# Pairing a minibinder with the strands of a helicase

An exposed β-strand offers backbone hydrogen bonds to almost any sequence, so a binder must recognize it through side chains that suit the surrounding surface. Here the target is a segment of a DEAD/DEAH box helicase from Enterobacteriaceae, and the binder has 67 residues.

Target: MNQRRKVITYVDAICGSGKSTTLQHYIKSSLLTNSEAIPPRFLLVMPTHELCGQVREELEQRRRVKSYHVDTETEAVNLLISTLEYDFQHSVIICTHQCFIHYCYRAALETELQNLLRNFSIFVDE

Starting binder: QSLFPKKDEFNVVFFTDDGKTIDLIERQLRSVLNTPIPKPVFKPSDKPRIIRFVIDDDGNVREVEVN

The two are predicted to dock like this:
């Protein structure tokens, strides 16, 4: 069985404690200090499209980090898959809980989707 | 700051509230990761807490104290 080492982190923080700002700073710092040939890639999983849009705007405007919000109700999983697979122009991909859950349903049946997900550091926000 | 992906590491971070997790996403990730994801146990605190689990290639789970 050829599996990568997995690191699962739980951050227990009170809502409104600045966790989104901390996450965004961490992402920017990771990109600025990257010495690898392949830069780090991030997947943010947010509760709503509204929060996805807010985080995308903050990353773009405040942090100067290219980010893409998978912003569709129709065929959202297919757009997420193609974005994760082919979009190397955005360091951060952002989707909703619902979209990610459906991705995972398919990934349970498709090893290629499992492997694709492993190329990302994943942050799930409640 | 070990949240950076490495060739031999896969990183997932859950931001939780009062120790609660998002059960459905966690269950789906267990299926995708093909391994149990340990449940954190947080002591009562008014400060943010971090619990990290490292899961090796053999499926062994080790808790690493961060805070």
């Amino acid at each position: 069985m050829n599996q990568r080492r997995k690191v699962i982190t739980y951050v227990d923080a009170i809502c409104g404690s600045g966790k989104s700002t901390t996450l965004q700073h961490y992402i920017k710092s990771s990109l600025l200090t990257n010495s690898e040939a392949i830069p780090p890639r991030f997947l943010l999983v947010m509760p709503t499209h509204e929060l996805c849009g807010q985080v995308r705007e903050e990353l773009e405007q405040r942090r100067r980090v290219k980010s893409y919000h998978v912003d569709t109700e129709t065929e959202a999983v297919n757009l997420l898959i193609s974005t994760l697979e082919y979009d190397f122009q955005h360091s951060v991909i952002i989707c909703t809980h619902q979209c990610f859950i459906h991705y995972c349903y398919r990934a349970a049946l498709e090893t290629e989707l499992q492997n694709l997900l492993r190329n990302f550091s994943i942050f799930v926000d409640e | 700051q070990s949240l950076f992906p490495k060739k031999d590491e896969f990183n997932v971070v859950f931001f939780t509230d009062d120790g609660k997790t998002i059960d459905l996403i966690e269950r789906q990730l267990r299926s995708v990761l093909n391994t149990p994801i340990p449940k954190p146990v947080f002591k009562p605190s008014d400060k943010p807490r971090i619990i990290r689990f490292v899961i090796d290639d053999d499926g062994n789970v080790r808790e690493v104290e961060v805070n």

The binder's central strand runs between two target strands, its second strand pairs with the far edge of one, and its helix rests against a helical surface. All structures are modelled, and all outcomes are computed from those models rather than measured. Each mutant is built from and compared with the running best, initially the starting binder. Mutations are always in the binder.

## The central strand and N-terminal loop

F10D replaces a ring lying against the target's Lys6, Leu117, Arg118 and Ile122. Predicted binding is weaker, and the complex cannot be modelled reliably. A short, charged side chain probably suits this partly nonpolar site poorly, despite the basic residues nearby.

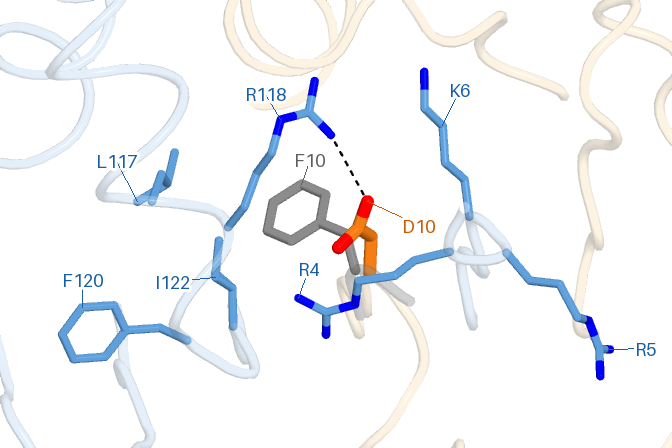
F10D near target Leu117, Arg118 and Ile122, with the old side chain gray, the new one orange and target residues blue. The close-ups each come from a single predicted structure, whose polar contacts are dashed; the description keeps to bonds found in a majority of the models.

N11V+V13Y+F15Y alters three residues that pair with the target's Ile122 or Val124; Val13 also touches target Thr9 and Phe123, and Phe15 touches Val11, Lys19, Leu23 and Phe123. Predicted binding is far weaker, with no dependable model. The tyrosines may crowd the sheet, though no single mutation can be blamed.

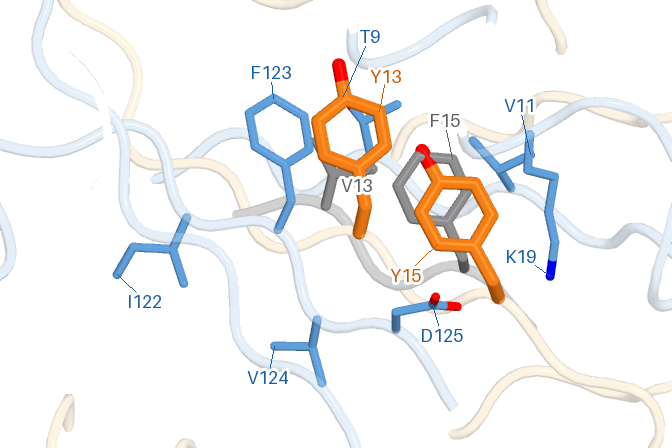
V13Y and F15Y near target Thr9, Val11, Lys19 and Phe123.

F4L changes a loop residue resting on the target's Tyr26. Predicted binding is essentially unchanged. Leucine keeps that contact and reaches target Ser30, so a ring appears unnecessary.

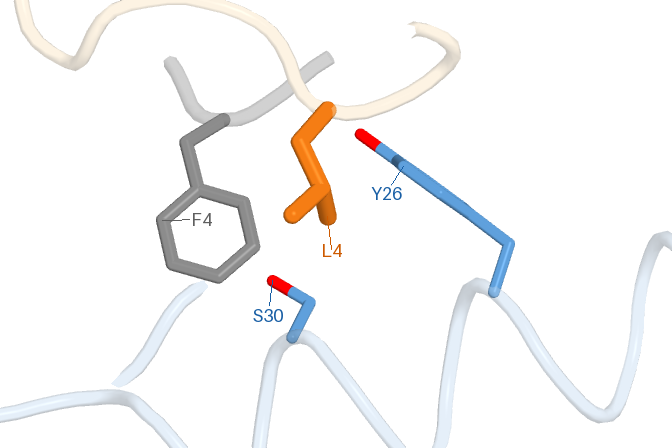
F4L beside target Tyr26 and Ser30, with the old binder superimposed on the new pose.

In N11Y+D18A, the original Asn11 pairs with the target's Ile122, while Asp18 has no lasting contact. The combination is expected to hurt. Tyr11 keeps the pairing and meets target Val7, and Ala18 grazes Glu126. Binder Lys7 loses a hydrogen bond to target Arg4, but that also happens harmlessly with F4L, leaving the result unexplained.

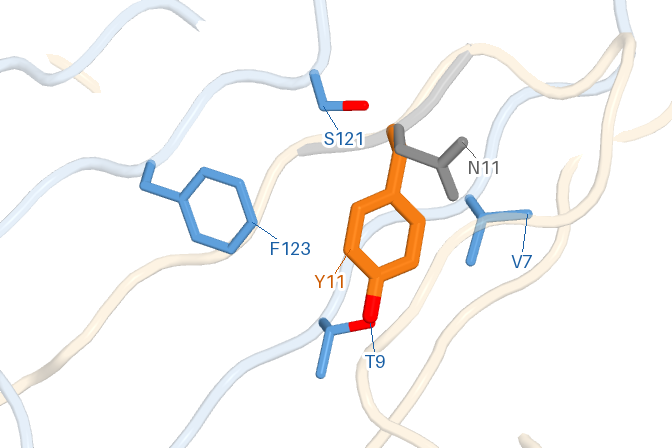
N11Y among target Val7, Thr9, Ser121 and Phe123.

K6L+I50L+D57H changes a lysine without steady contacts, an isoleucine on the target's Val11, and an aspartate brushing its Gln3 and Arg4. Predicted binding stays level. Leu50 shifts to target Thr9 while the other two remain peripheral, suggesting some latitude at these positions.

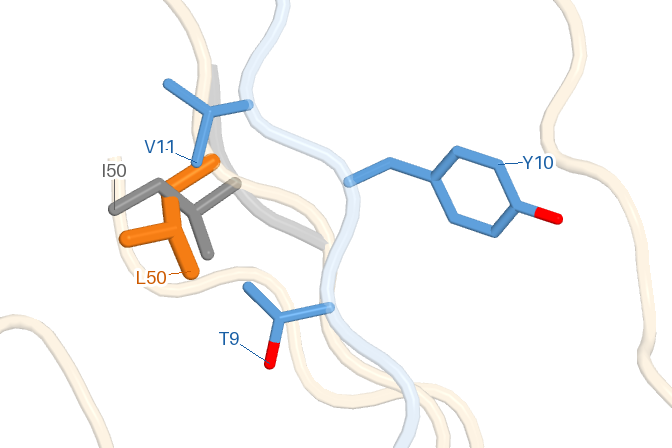
I50L beside target Thr9, Tyr10 and Val11.

## The loops flanking the central strand

G19S adds a side chain to a loop residue with no persistent target contact. This is expected to hurt, and the binder's placement becomes uncertain. Glycine may permit a backbone turn that serine disfavors.

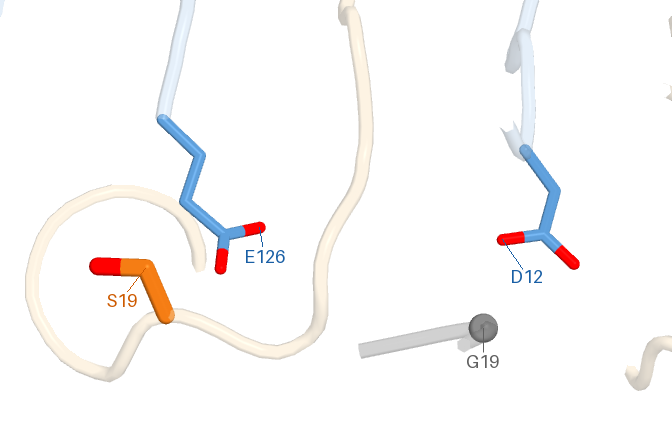
G19S near target Asp12 and Glu126, with the mutant superimposed on the earlier pose.

E9L+E26F+R52V removes three polar side chains: Glu9 forms a salt bridge with the target's Arg5, Glu26 hydrogen-bonds to its Tyr10, and Arg52 bonds to its Thr9 while lying against Val7. Predicted binding is much weaker, and no convincing complex emerges. The nonpolar replacements cannot supply those bonds, which plausibly explains the loss.

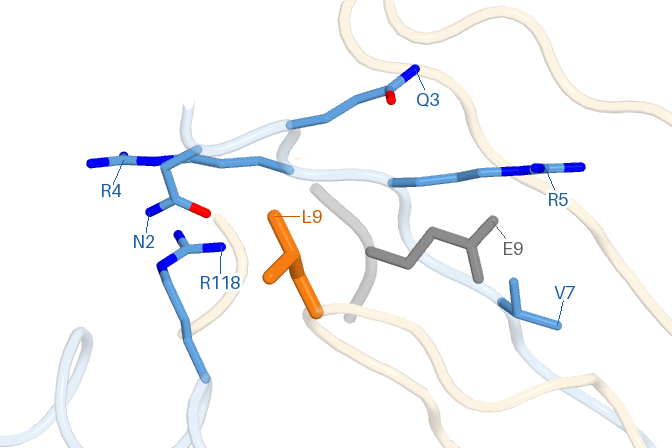
E9L near target Arg4, Arg5 and Val7.

F10Q+D17N replaces the ring beside the target's Leu117 and Arg118, along with an aspartate close to its negatively charged Glu126. Predicted binding is stronger, and this mutant becomes the running best. Gln10 keeps the strand pairing, touches Arg118 and hydrogen-bonds to the backbone of target Leu117 and Phe120. Unlike the aspartate tried there, it offers reach and a hydrogen-bond donor. Asn17 retains a backbone bond to Glu126 without the charge repulsion. Either mutation, or both, may be responsible.

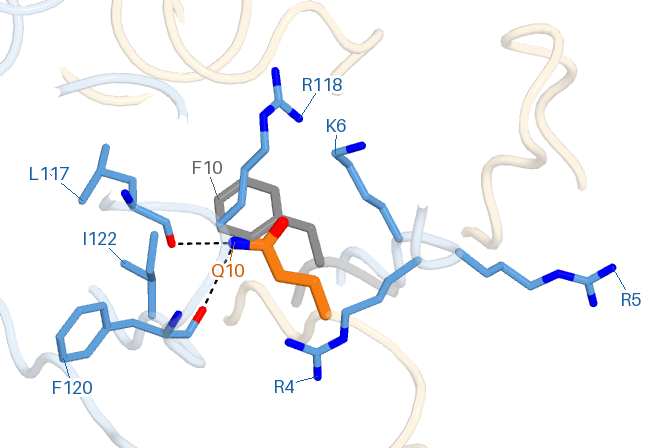
F10Q near target Leu117, Arg118 and Phe120.

Next comes L3F+V12I+D18N. Leu3 has no steady partner, Val12 pairs with target Val7 and Thr9 and touches Ile8, and Asp18 now bonds through its backbone to target Glu126, close to that like charge. These mutations are expected to help and are carried forward. Phe3 reaches target Val11 and Thr22, while Ile12 keeps the pairing but loses Ile8. Binder residues 16 to 19 now hydrogen-bond to target Asp12, as several bonds to Glu126 disappear. Removing a negative charge may ease this rearrangement, although Phe3 could also contribute.

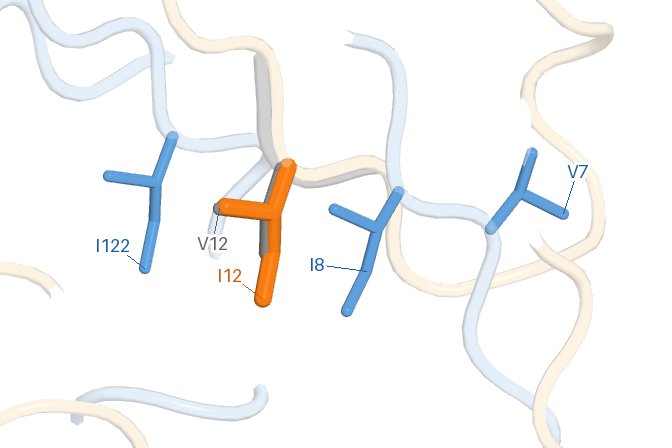
V12I beside target Val7, Ile8 and Ile122.

## The second strand, helix and sheet core

I55G strips the side chain from a second-strand residue that pairs with the target's Lys6 and rests on Lys6 and Ile8. Predicted binding is far weaker. The backbone pairing survives, but the side-chain contacts vanish. Glycine probably costs both nonpolar contact and strand rigidity.

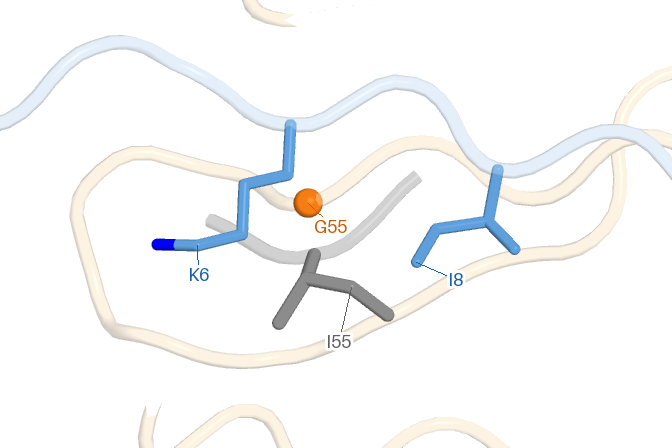
I55G beside target Lys6 and Ile8.

L24Y+D57A changes a helix leucine on the target's Ile101 and an aspartate skimming its Gln3, Arg4 and Arg5. The pair is expected to hurt considerably. Tyr24 still meets Ile101 and Ala57 grazes Gln3, but binder Leu33 loses target Leu117 and Arg118, and Asn17 loses its bond to Asp12. Since histidine was tolerated at 57, the larger ring displacing the helix is a plausible, unproven cause.

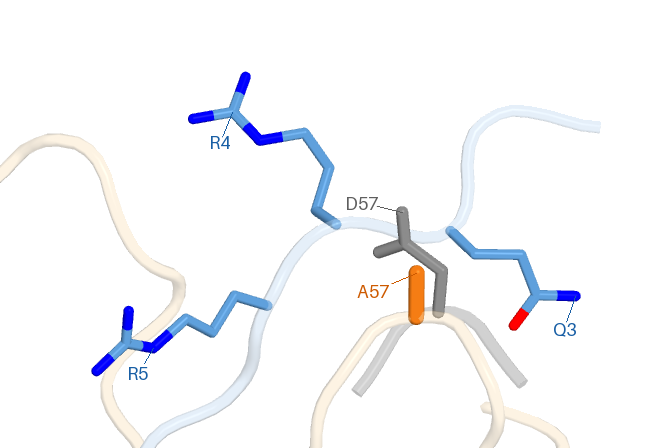
D57A near target Gln3, Arg4 and Arg5.

P5E+F14D+I50Y replaces a proline on the target's Val7, a phenylalanine among its Ile8, Tyr10 and Val124, and the isoleucine on its Val11. Predicted binding is much weaker, without a trustworthy model. Placing aspartate in the nonpolar surroundings of position 14 seems especially costly, though the other mutations may share the blame.

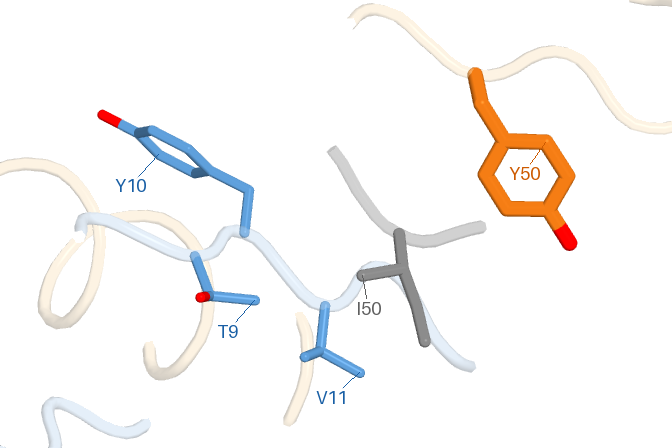
I50Y near target Thr9, Tyr10 and Val11, with the mutant overlaid on the earlier pose.

Q10Y+L24I+R52L alters the glutamine bonded to target Leu117 and Phe120, the leucine on Ile101, and the arginine bonded to Thr9. These changes are expected to hurt greatly, and the modelled arrangement is unreliable. Phenylalanine once fitted at 10, so ring size alone is an unlikely explanation; lost hydrogen bonds at 10 and 52 may matter more.

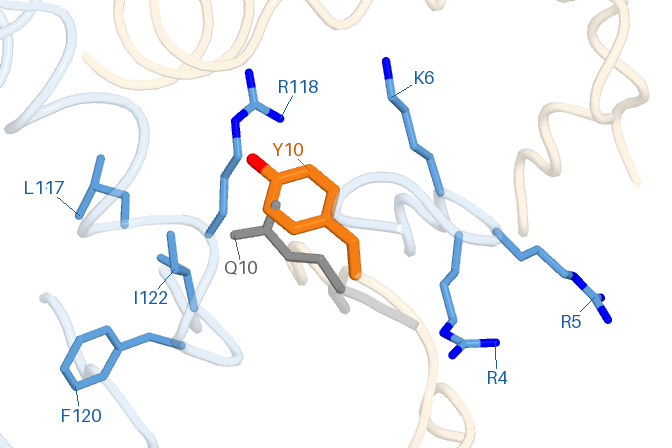
Q10Y near target Leu117, Arg118 and Phe120.

## Side chains along the shared sheet

F15L replaces a ring that contacts the target's Val11, Lys19, Leu23, Phe123 and Asp125. Predicted binding is stronger, making this the running best. Leucine touches only Val11 but keeps the backbone pairing with target Val124 and Glu126. Binder Phe14 and Thr16 now settle against Glu126, and Asn17 against target Ile14. The smaller nonpolar side chain may let its neighbors approach more closely.

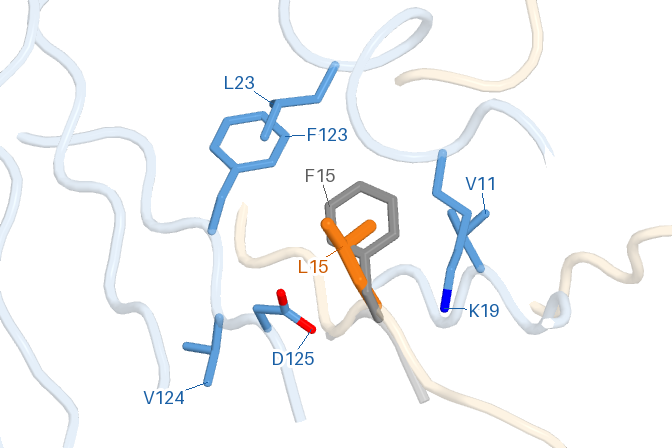
F15L among target Val11, Lys19, Leu23 and Phe123.

I22V+R52N shortens an isoleucine against the target's Glu126 and the arginine spanning its Val7 and Thr9. Predicted binding becomes far weaker. Val22 keeps its contacts, and Asn52 still bonds to Thr9 but no longer reaches Val7. Binder Gln10 also loses its bond to target Leu117. Arginine's length may therefore matter, although every replacement at 52 has come with other mutations.

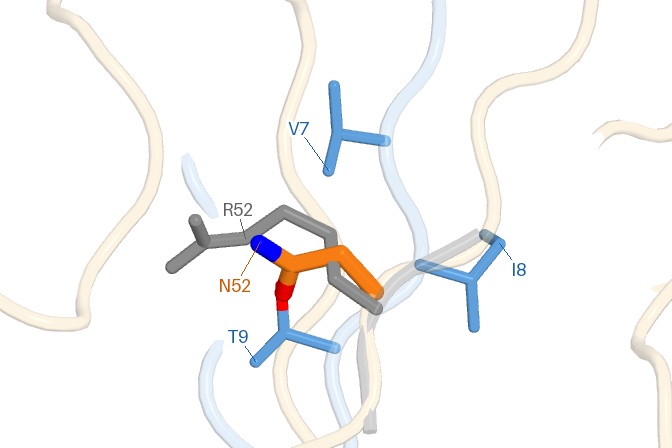
R52N beside target Val7, Ile8 and Thr9.

F4S+I50V+F53Y changes residues lying, respectively, on target Tyr26 and Phe123, on Val11, and on Tyr10. Predicted binding is about the same. Ser4 only grazes Tyr26, while Val50 and Tyr53 preserve their contacts. The loop ring again seems dispensable, and both strand changes are conservative.

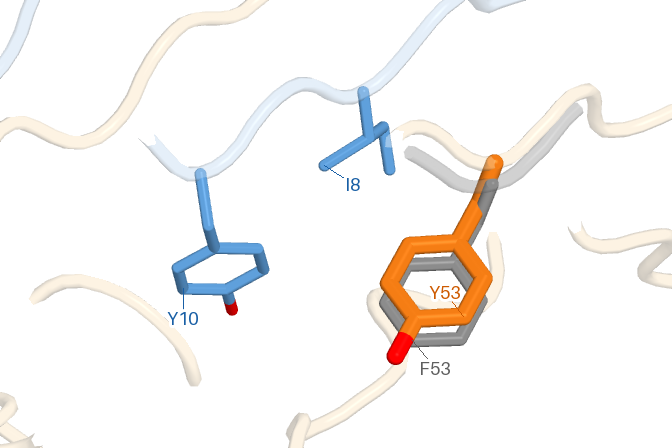
F53Y beside target Ile8 and Tyr10.

L15D+R49K replaces the leucine on the target's Val11 and an arginine salt-bridged to its Asp12. The pair is expected to hurt substantially. Asp15 gains a salt bridge with target Lys19, but leaves Val11 and sits near the like charge of Asp125. Lys49 keeps the backbone pairing but loses the salt bridge. The new ion pair apparently cannot repay these costs.

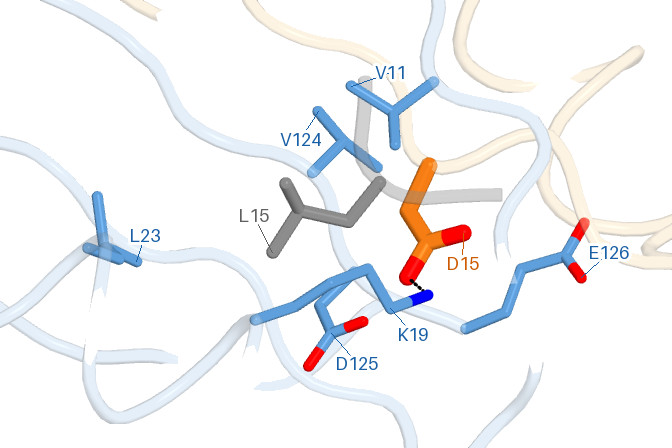
L15D near target Val11, Lys19 and Asp125.

D8G+V54I changes an aspartate brushing the target's Arg4 and a valine against its Arg5. Predicted binding holds steady, so the running best stays. Both replacements keep similar contacts, suggesting that these edge positions have room for variation.

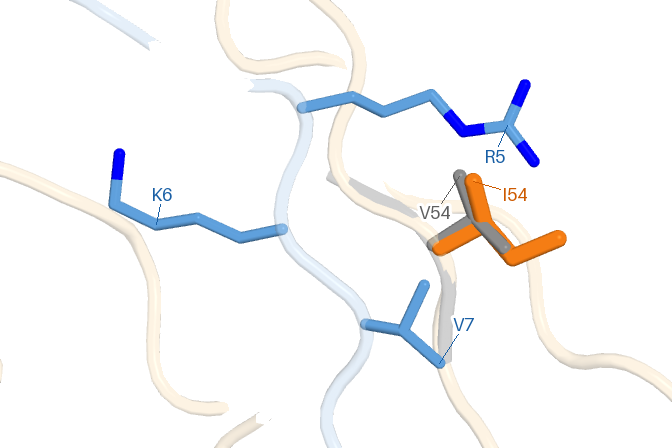
V54I beside target Arg5, Lys6 and Val7.

## What the target favors

The best design carries L3F+F10Q+V12I+F15L+D17N+D18N. Its modelled interface is confident, and its predicted binding is far stronger than that of the starting binder.

Best binder: QSFFPKKDEQNIVFLTNNGKTIDLIERQLRSVLNTPIPKPVFKPSDKPRIIRFVIDDDGNVREVEVN

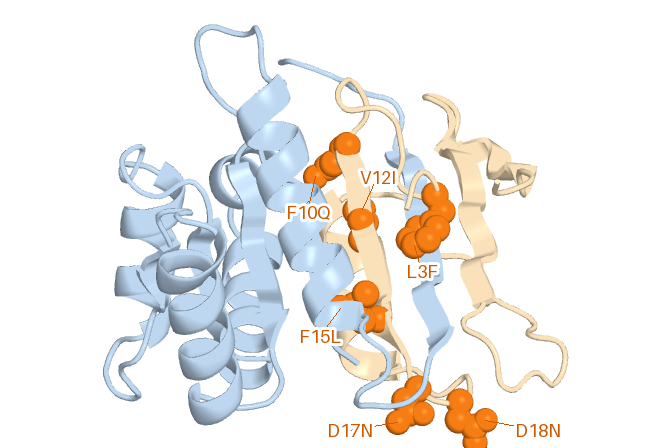
The complete complex, with the target pale blue, the binder pale orange and side chains changed from the start as orange spheres.

The predictions favor continuous backbone pairing through binder positions 10 to 16 and 49 to 55, supported by well-fitted nonpolar side chains. Single mutations give the clearest evidence: leucine over phenylalanine at 15, isoleucine over glycine at 55, and glycine over serine at 19. The best model also keeps Val13 on target Phe123, Phe14 among target Ile8, Tyr10 and Val124, and the helix's Leu24, Ile25, Leu29 and Val32 along the surface around target Phe100, Ile101 and Cys104.

With less certainty, because the mutations came in groups, the predictions favor glutamine at 10 to reach the target backbone, and neutral amides at 17 and 18 near target Asp12 and Glu126. They also support keeping binder Glu9, Glu26, Arg49 and Arg52 with their polar partners. Positions 4, 6, 8 and 54 appear tolerant, and 50 accepts several aliphatic residues. The changes to avoid, on these predictions, are aspartate at 10, 14 or 15, glycine at 55, and probably tyrosine at 13, 15, 24 or 50.